Reading substitutions in a minibinder against a WXG100 protein

The target is a WXG100 family type VII secretion target from Streptosporangiales, possibly a single domain of it.

Target sequence: MIGAVPNPFYDALVETLRMVEPLVREIESGVEAPFQAFHSGKVWTGPAAKRFDEQLVGNRERLRGSADRILADLRQTLASTPRQVSEEEATAIRKKYGLP

Starting binder sequence: MKVVKRFKKLIKKIAKALAPFPVMKPRVNEFGVVLSLNILNLIKIHKDIELLKEGYSDEEILEIVMKEYEKEAKKIEEYFKSQ

This is the structural model for those sequences.
């Protein structure tokens, strides 16, 4: 078991995922209330109202998709990252990514 | 635009958490752009209602709001590109 130490990149990814997931959920939740207020507001008719409704729905989907991609990218990177590396690799990783 | 300021703070927290991973930065910028566009759309809905009350036609409302939207959307994209 020569030179195996915790991989600082893996440990940083774990902490990052733990911090990012609730922040992303907070953003998604915060946008939902104004979105629902639009659909429960005054009756809209005409092309402008229809175009904004379509745009709002589409952008809400884009927001959810973008949030999901951030979390998925973190999880995929974590799954492909070794938990342990050599001491030399750990030192190089800290320098490369600006980790303590 | 208090809502925009609040969500910009949340985006900055996400970006700080991702700072050790420069490869993740383009995703944060994309997320920030999409979020800001959602907020901008919600603000423009309120403007549309006010313009209807002033007797503007649907085509006039669409033209005015879309020009303002495109101008502001470009500013949002440039801001996040510089991050």
């Amino acid at each position: 078991m020569i030179g195996a130490v915790p991989n600082p990149f893996y440990d940083a990814l774990v902490e990052t995922l733990r911090m990012v997931e609730p922040l992303v959920r907070e953003i998604e939740s915060g946008v939902e209330a104004p979105f629902q207020a639009f659909h429960s507001g005054k009756v809209w008719t005409g092309p402008a109202a229809k175009r904004f409704d379509e745009q709002l729905v589409g952008n809400r989907e884009r927001l959810r998709g973008s949030a999901d991609r951030i979390l998925a990218d973190l999880r995929q990177t974590l799954a492909s990252t070794p938990r342990q590396v050599s001491e030399e690799e750990a030192t190089a990783i800290r320098k490369k990514y600006g980790l303590p | 635009m208090k809502v925009v300021k609040r969500f910009k703070k949340l985006i900055k927290k996400i970006a700080k958490a991702l700072a050790p991973f420069p490869v993740m930065k383009p995703r944060v910028n994309e997320f920030g752009v999409v979020l800001s566009l959602n907020i901008l759309n919600l603000i423009k809905i309120h403007k549309d209602i006010e313009l209807l009350k002033e007797g503007y036609s649907d085509e006039e409302i669409l033209e005015i709001v879309m020009k303002e939207y495109e101008k502001e959307a470009k500013k949002i994209e440039e801001y996040f590109k510089s991050q």

Nothing here has been assayed: every structure and every effect on binding is a model's prediction.

Is F7W+M24Q+I45R predicted to gain or lose affinity relative to the starting binder? It loses heavily. In the parent sequence, meaning the best design so far, F7 lies against target I27, G30 and V31, M24 against target D73 and L74, and I45 among target F38, W44 and F52. The variant cannot be placed reliably on the target. Burying arginine among aromatic rings is a plausible cause, though any of the substitutions could contribute.

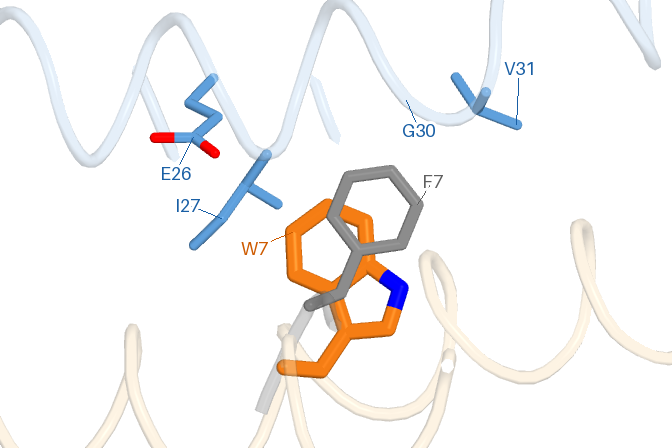
F7W beside target E26, I27, G30 and V31, with the old side chain gray, the new one orange and the target's residues blue. Here and below, any dashes link polar atoms that lie close in one sampled model; some don't hold up in repeat predictions, and the text doesn't count them.

What does L42I+I49S do to the modelled interaction? Nothing notable, so the parent sequence stays. Either isomer at binder position 42 rests on target P34, and serine at 49 gives up only a glancing touch on target W44.

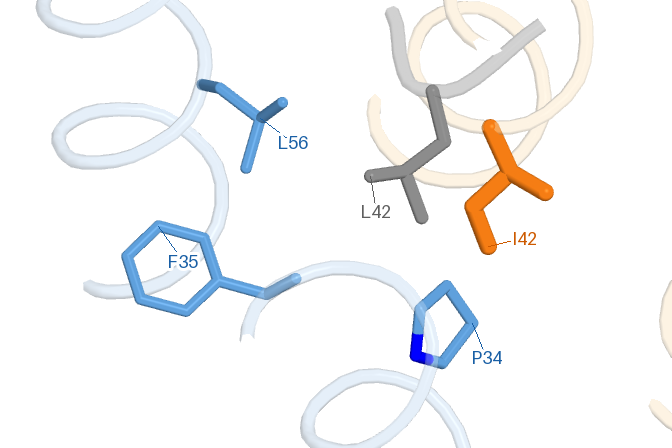
L42I near target P34, F35 and L56.

If we introduce F21I+F31L+L62M, should we expect the binder to improve? No, expect a steep decline. Binder F21 spans target F9, A12, L13 and T16, while isoleucine reaches only L13 and T16. Binder F31 nestles among target I27, L63, S66, A67 and I70, while leucine manages only I70 and a backbone hydrogen bond to S66. Binder residue 62 shifts from target R51 to P47 and A48. The smaller side chains probably underfill the spaces the rings occupy.

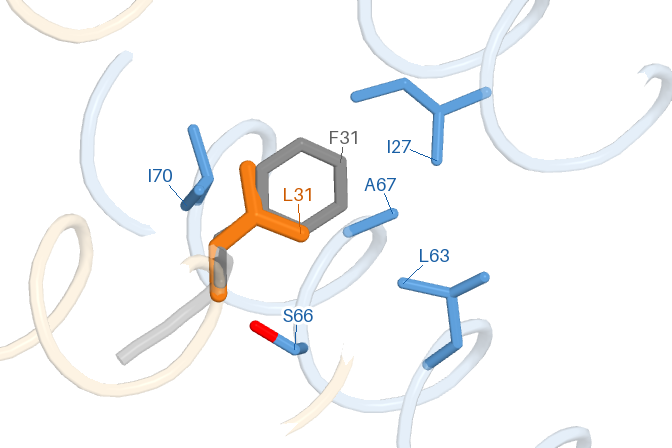
F31L among target I27, L63, S66, A67 and I70.

True or false: with L10P+P22I, is the binder predicted to bind less well than the parent sequence? True, much less well. Binder position 10 keeps target I27 but loses E26, and position 22 has no lasting contact either way. Proline lacks the amide hydrogen that helices rely on, so it likely disrupts the binder's first helix.

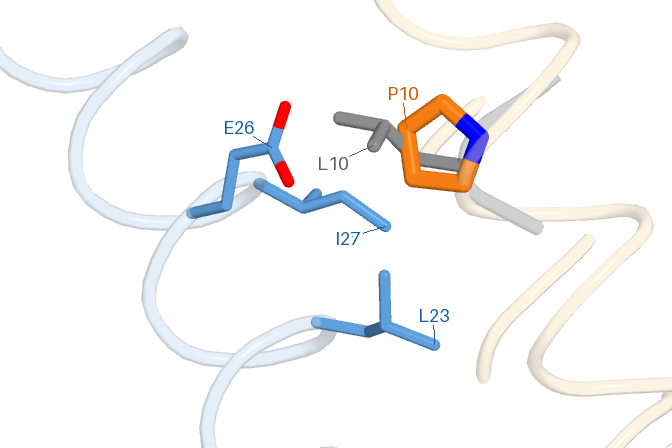
L10P beside target L23, E26 and I27.

Is I14S+R27K+I49T predicted to improve on the parent sequence? No, it is a long step backward, with no dependable bound structure. In the parent sequence, I14 covers target L23 and V24, R27 forms a salt bridge with target D73, and I49 grazes target W44. Since lysine preserves the charge, the small polar serine on a hydrophobic patch is the likelier culprit.

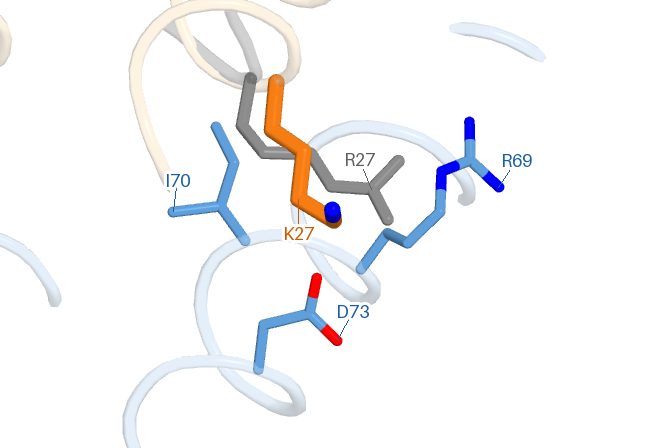
R27K near target R69, I70 and D73.

Does K13W+L42I gain or lose predicted affinity? It gains, and becomes the parent sequence. Binder position 13 still meets target L23, position 42 still meets target P34, and binder N38 picks up target L63. Both L42I and that added contact appear in the neutral second round, which points toward tryptophan, whose broad ring may cover a leucine better than lysine does.

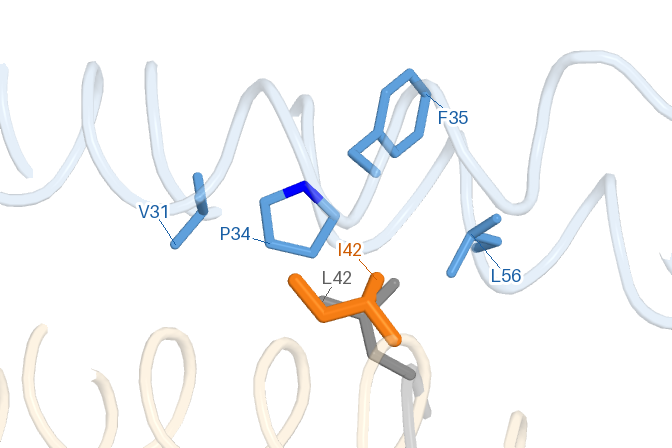
L42I near target V31, P34, F35 and L56.

What does R27E+L37K do to the computed interaction? It loosens it severely, leaving no trustworthy placement. Binder R27 pairs with target D73 despite lying near the positive R69, and binder L37 only brushes target N59 and R62. Glutamate may repel target D73, and lysine may repel target R62, but this round cannot separate the effects.

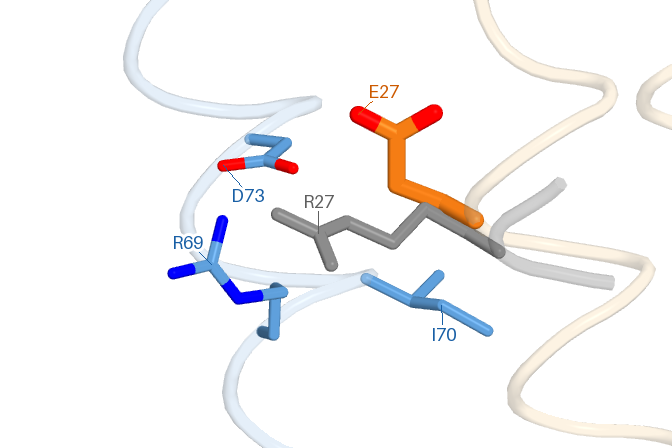
R27E near target R69, I70 and D73.

Should we expect R6P+N41M+E50F to improve the binder? No, expect a decline. Proline removes binder R6's salt bridge to target E26. Methionine at 41 trades a hydrogen bond to target Q55 for wider packing across F52, Q55 and L56, while binder F50 hardly reaches target V43. Another proline in the first helix is the main suspect.

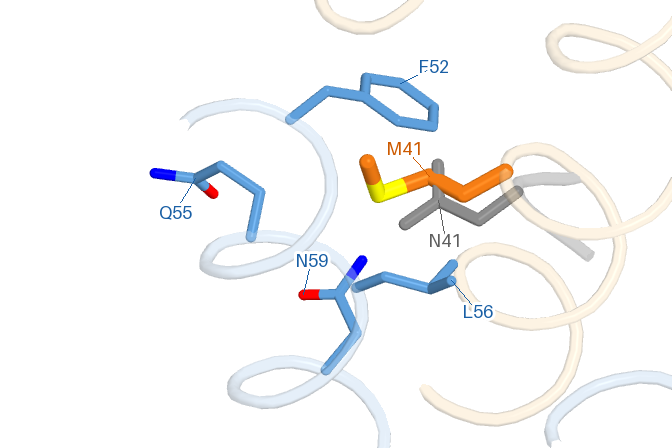
N41M among target F52, Q55, L56 and N59.

True or false: does I11Y+V23F weaken predicted binding? False; binding improves, and both substitutions carry forward. Binder position 11 only skims target I27 before and after. Binder V23 has no settled partner, whereas F23 reaches target T77 and the neighbouring binder P22 now meets target Y97. Extending the interface at the start of the second helix may explain the gain.

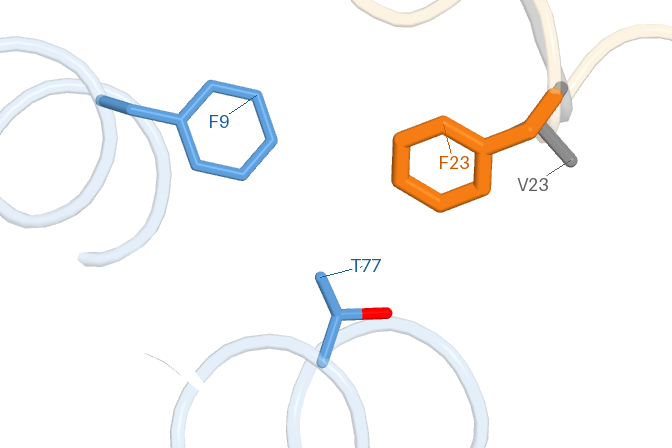
V23F near target F9 and T77.

Is F7L+K44L+D48I predicted to be an improvement? Yes, and it becomes the parent sequence. Binder L7 retains target I27, G30 and V31, binder L44 stays on target F52, and binder I48 adds target F38 to W44 and F52. Exchanging charged side chains for hydrophobic ones plausibly suits this aromatic patch, although no substitution is tested alone.

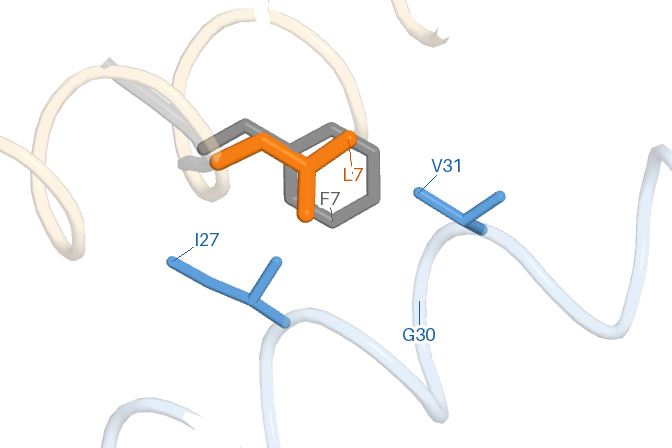
F7L against target I27, G30 and V31.

Does V34Q+I42F gain or lose modelled affinity? Neither, and it is set aside. Binder position 34 stays on target R62 and L63, and position 42 on target V31 and P34. The larger side chains find no new partners, and some contacts elsewhere slip away.

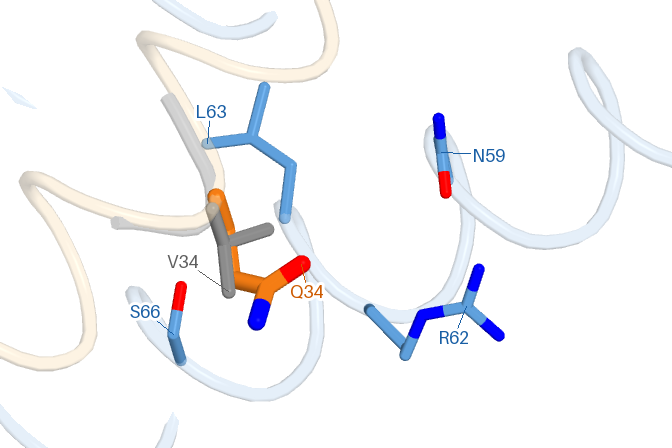
V34Q beside target N59, R62, L63 and S66.

What does N41G+Y69F do to the predicted interaction? It holds steady, and the parent sequence is kept. Binder position 41 loses its hydrogen bond to target Q55, and position 69 loses its bond to target N59 while still leaning on Q55. Such bonds may be worth little when water can replace them.

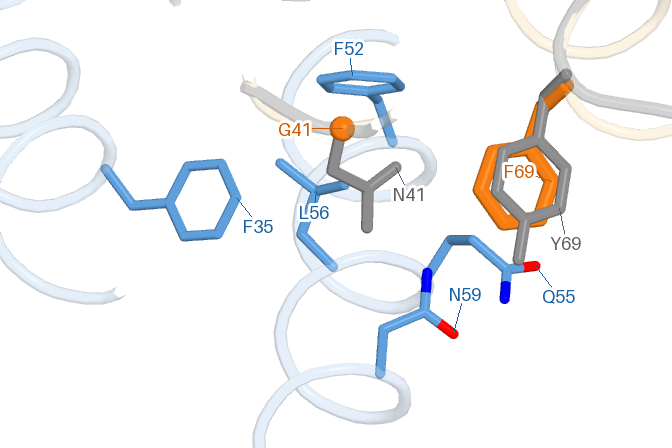
N41G+Y69F with target F35, F52, Q55, L56 and N59.

If we introduce R6N+L10W, should we expect improvement? No, expect no meaningful change, so neither is kept. Binder position 6 loses its salt bridge to target E26, while tryptophan at 10 adds target L23 to E26 and I27. Either the changes offset each other or both matter little.

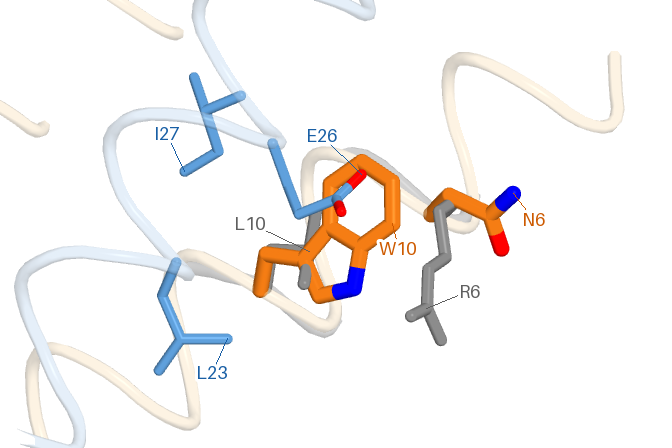
R6N+L10W beside target L23, E26 and I27.

True or false: does R6V+M66Y bind less well in the model? False; it binds about as well, and the parent sequence stands. Binder position 66 moves from target Q55 to F52 and hydrogen bonds to the target's R51 backbone. The bridge to target E26 again disappears without evident cost, suggesting that its loss alone does not explain the decline in the R6P round.

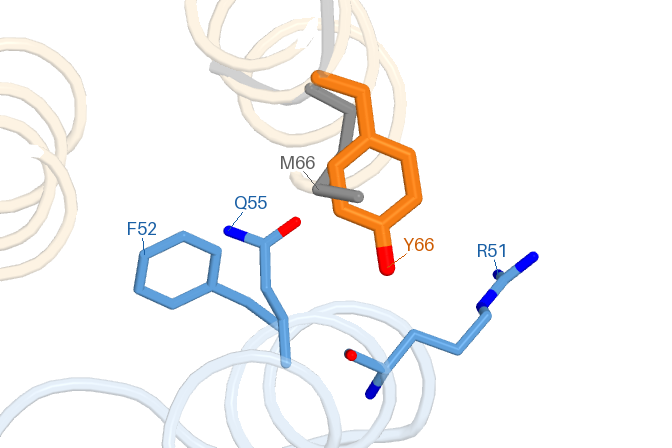
M66Y near target R51, F52 and Q55.

Is M24L+N41M predicted to beat the parent sequence? No, it is roughly equal and is not adopted. Binder L24 keeps target D73 and L74 but lets go of I70, and binder M41 again swaps a hydrogen bond for packing on target F52, Q55 and L56. That tolerance makes N41M an unlikely cause of the earlier decline.

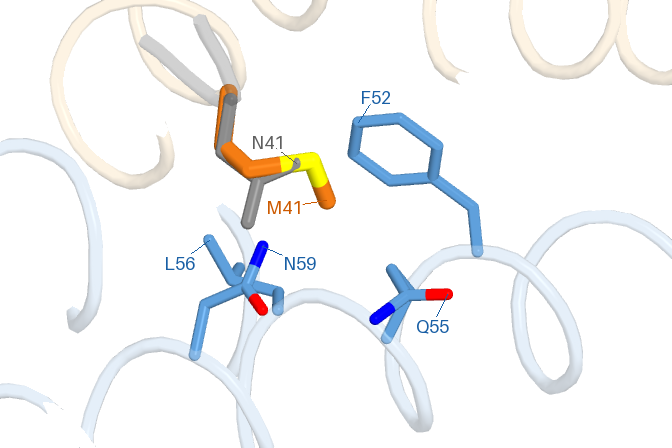
N41M among target F52, Q55, L56 and N59.

Does L35Y+D58S gain or lose computed affinity? Neither, so nothing carries forward. Binder L35 lies on target I27 and L63, whereas tyrosine merely grazes L63. Serine at 58 preserves both the packing and the hydrogen bond that aspartate makes with target W44.

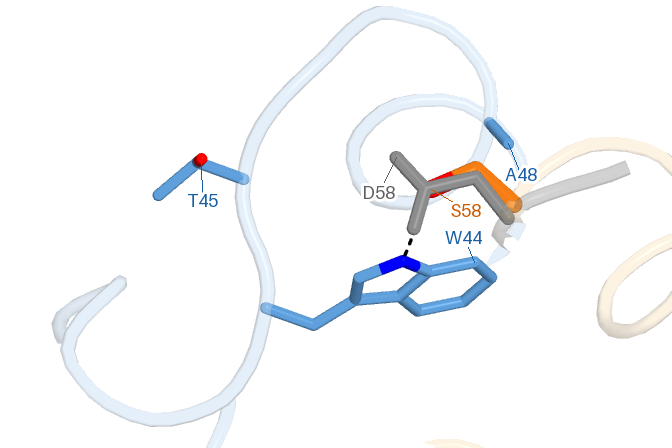
D58S near target W44, T45 and A48.

What does L35G+I48E+D58S do to the modelled interaction? It loosens it. Binder S58 still holds target W44, as in the previous round. Glycine at 35 gives up most of leucine's packing and may destabilize the helix, while glutamate at 48 loses target F52 and puts a charge against F38 and W44. Either could account for the loss.

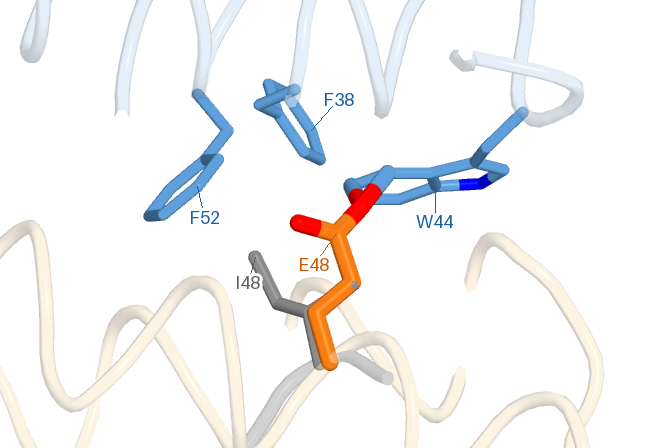
I48E among target F38, W44 and F52.

Should we expect a better binder from I14K+F21I+I61V? No, expect a decline. Lysine at 14 abandons target L23 and V24, and isoleucine at 21 again misses target F9 and A12. Binder V61 stays on target W44, so lost hydrophobic coverage at 14 and 21 is the more probable explanation.

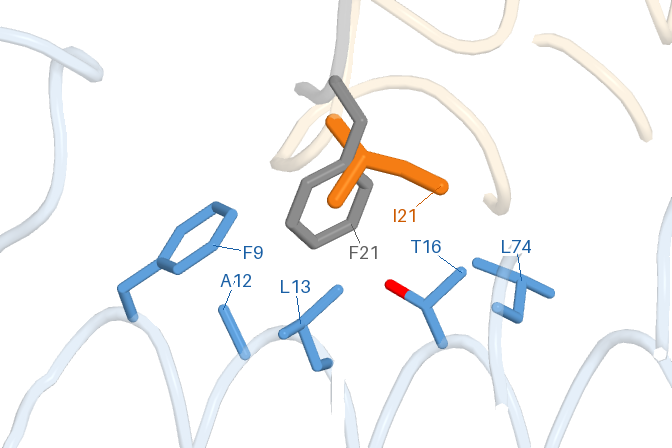
F21I near target F9, A12, L13, T16 and L74.

True or false: does R27W+N41Q reduce predicted binding? False; it binds about equally well and is not retained. Tryptophan at 27 still lies against target R69 and D73, shedding both the salt bridge and the nearby repulsion. Glutamine at 41 keeps the hydrogen bond to target Q55 and adds one to N59, with no net benefit for the pair.

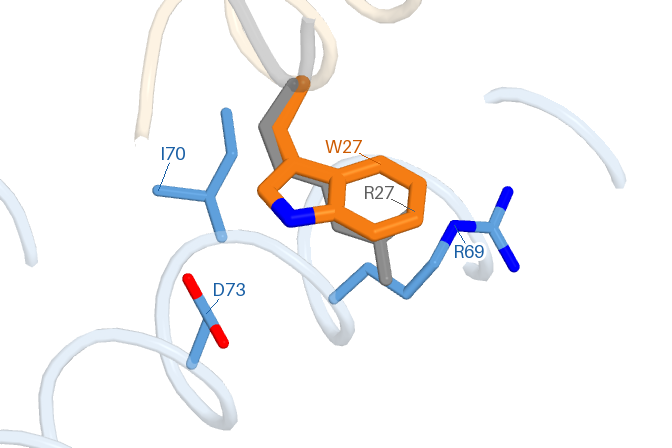
R27W near target R69, I70 and D73.

The best design overall combines K13W+L42I, I11Y+V23F and F7L+K44L+D48I. It has a confidently modelled interface and is predicted to be far better than the start.

Final binder sequence: MKVVKRLKKLYKWIAKALAPFPFMKPRVNEFGVVLSLNILNIILIHKIIELLKEGYSDEEILEIVMKEYEKEAKKIEEYFKSQ

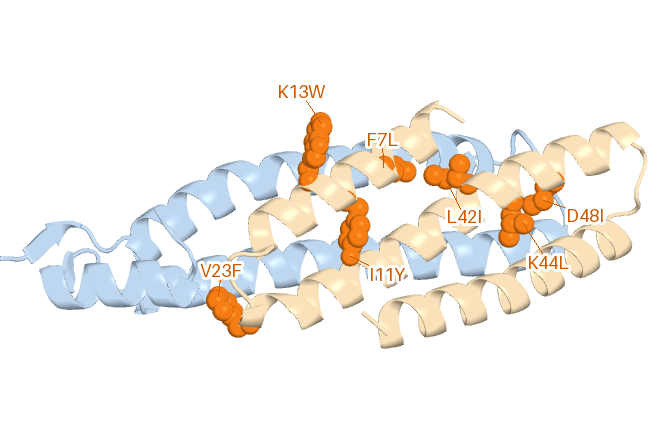
The final complex, with the target pale blue, the binder pale orange and the side chains that differ from the start as orange spheres.

The predictions favor a binder that lays hydrophobic side chains along the target's helices. On the binder's first helix, L7, L10, W13 and I14 cover the stretch from target L23 to V31. Aromatic rings appear best at binder 21, facing target F9 to T16, at 23, reaching target T77, and at 31, between target I27 and I70. Aliphatic residues at binder 44, 45 and 48 suit the patch formed by target F38, W44 and F52. These preferences are inferred from grouped substitutions.

Individual polar contacts seem more negotiable: binder positions 6, 41 and 69 can give theirs up, and 27 accepts arginine or tryptophan. The predictions disfavor variants with proline in the first helix, polar or charged residues at 14, smaller side chains at 21 and 31, or charge at 45 and 48. They also suggest caution with glycine at 35 and with like charges facing target D73 or R62.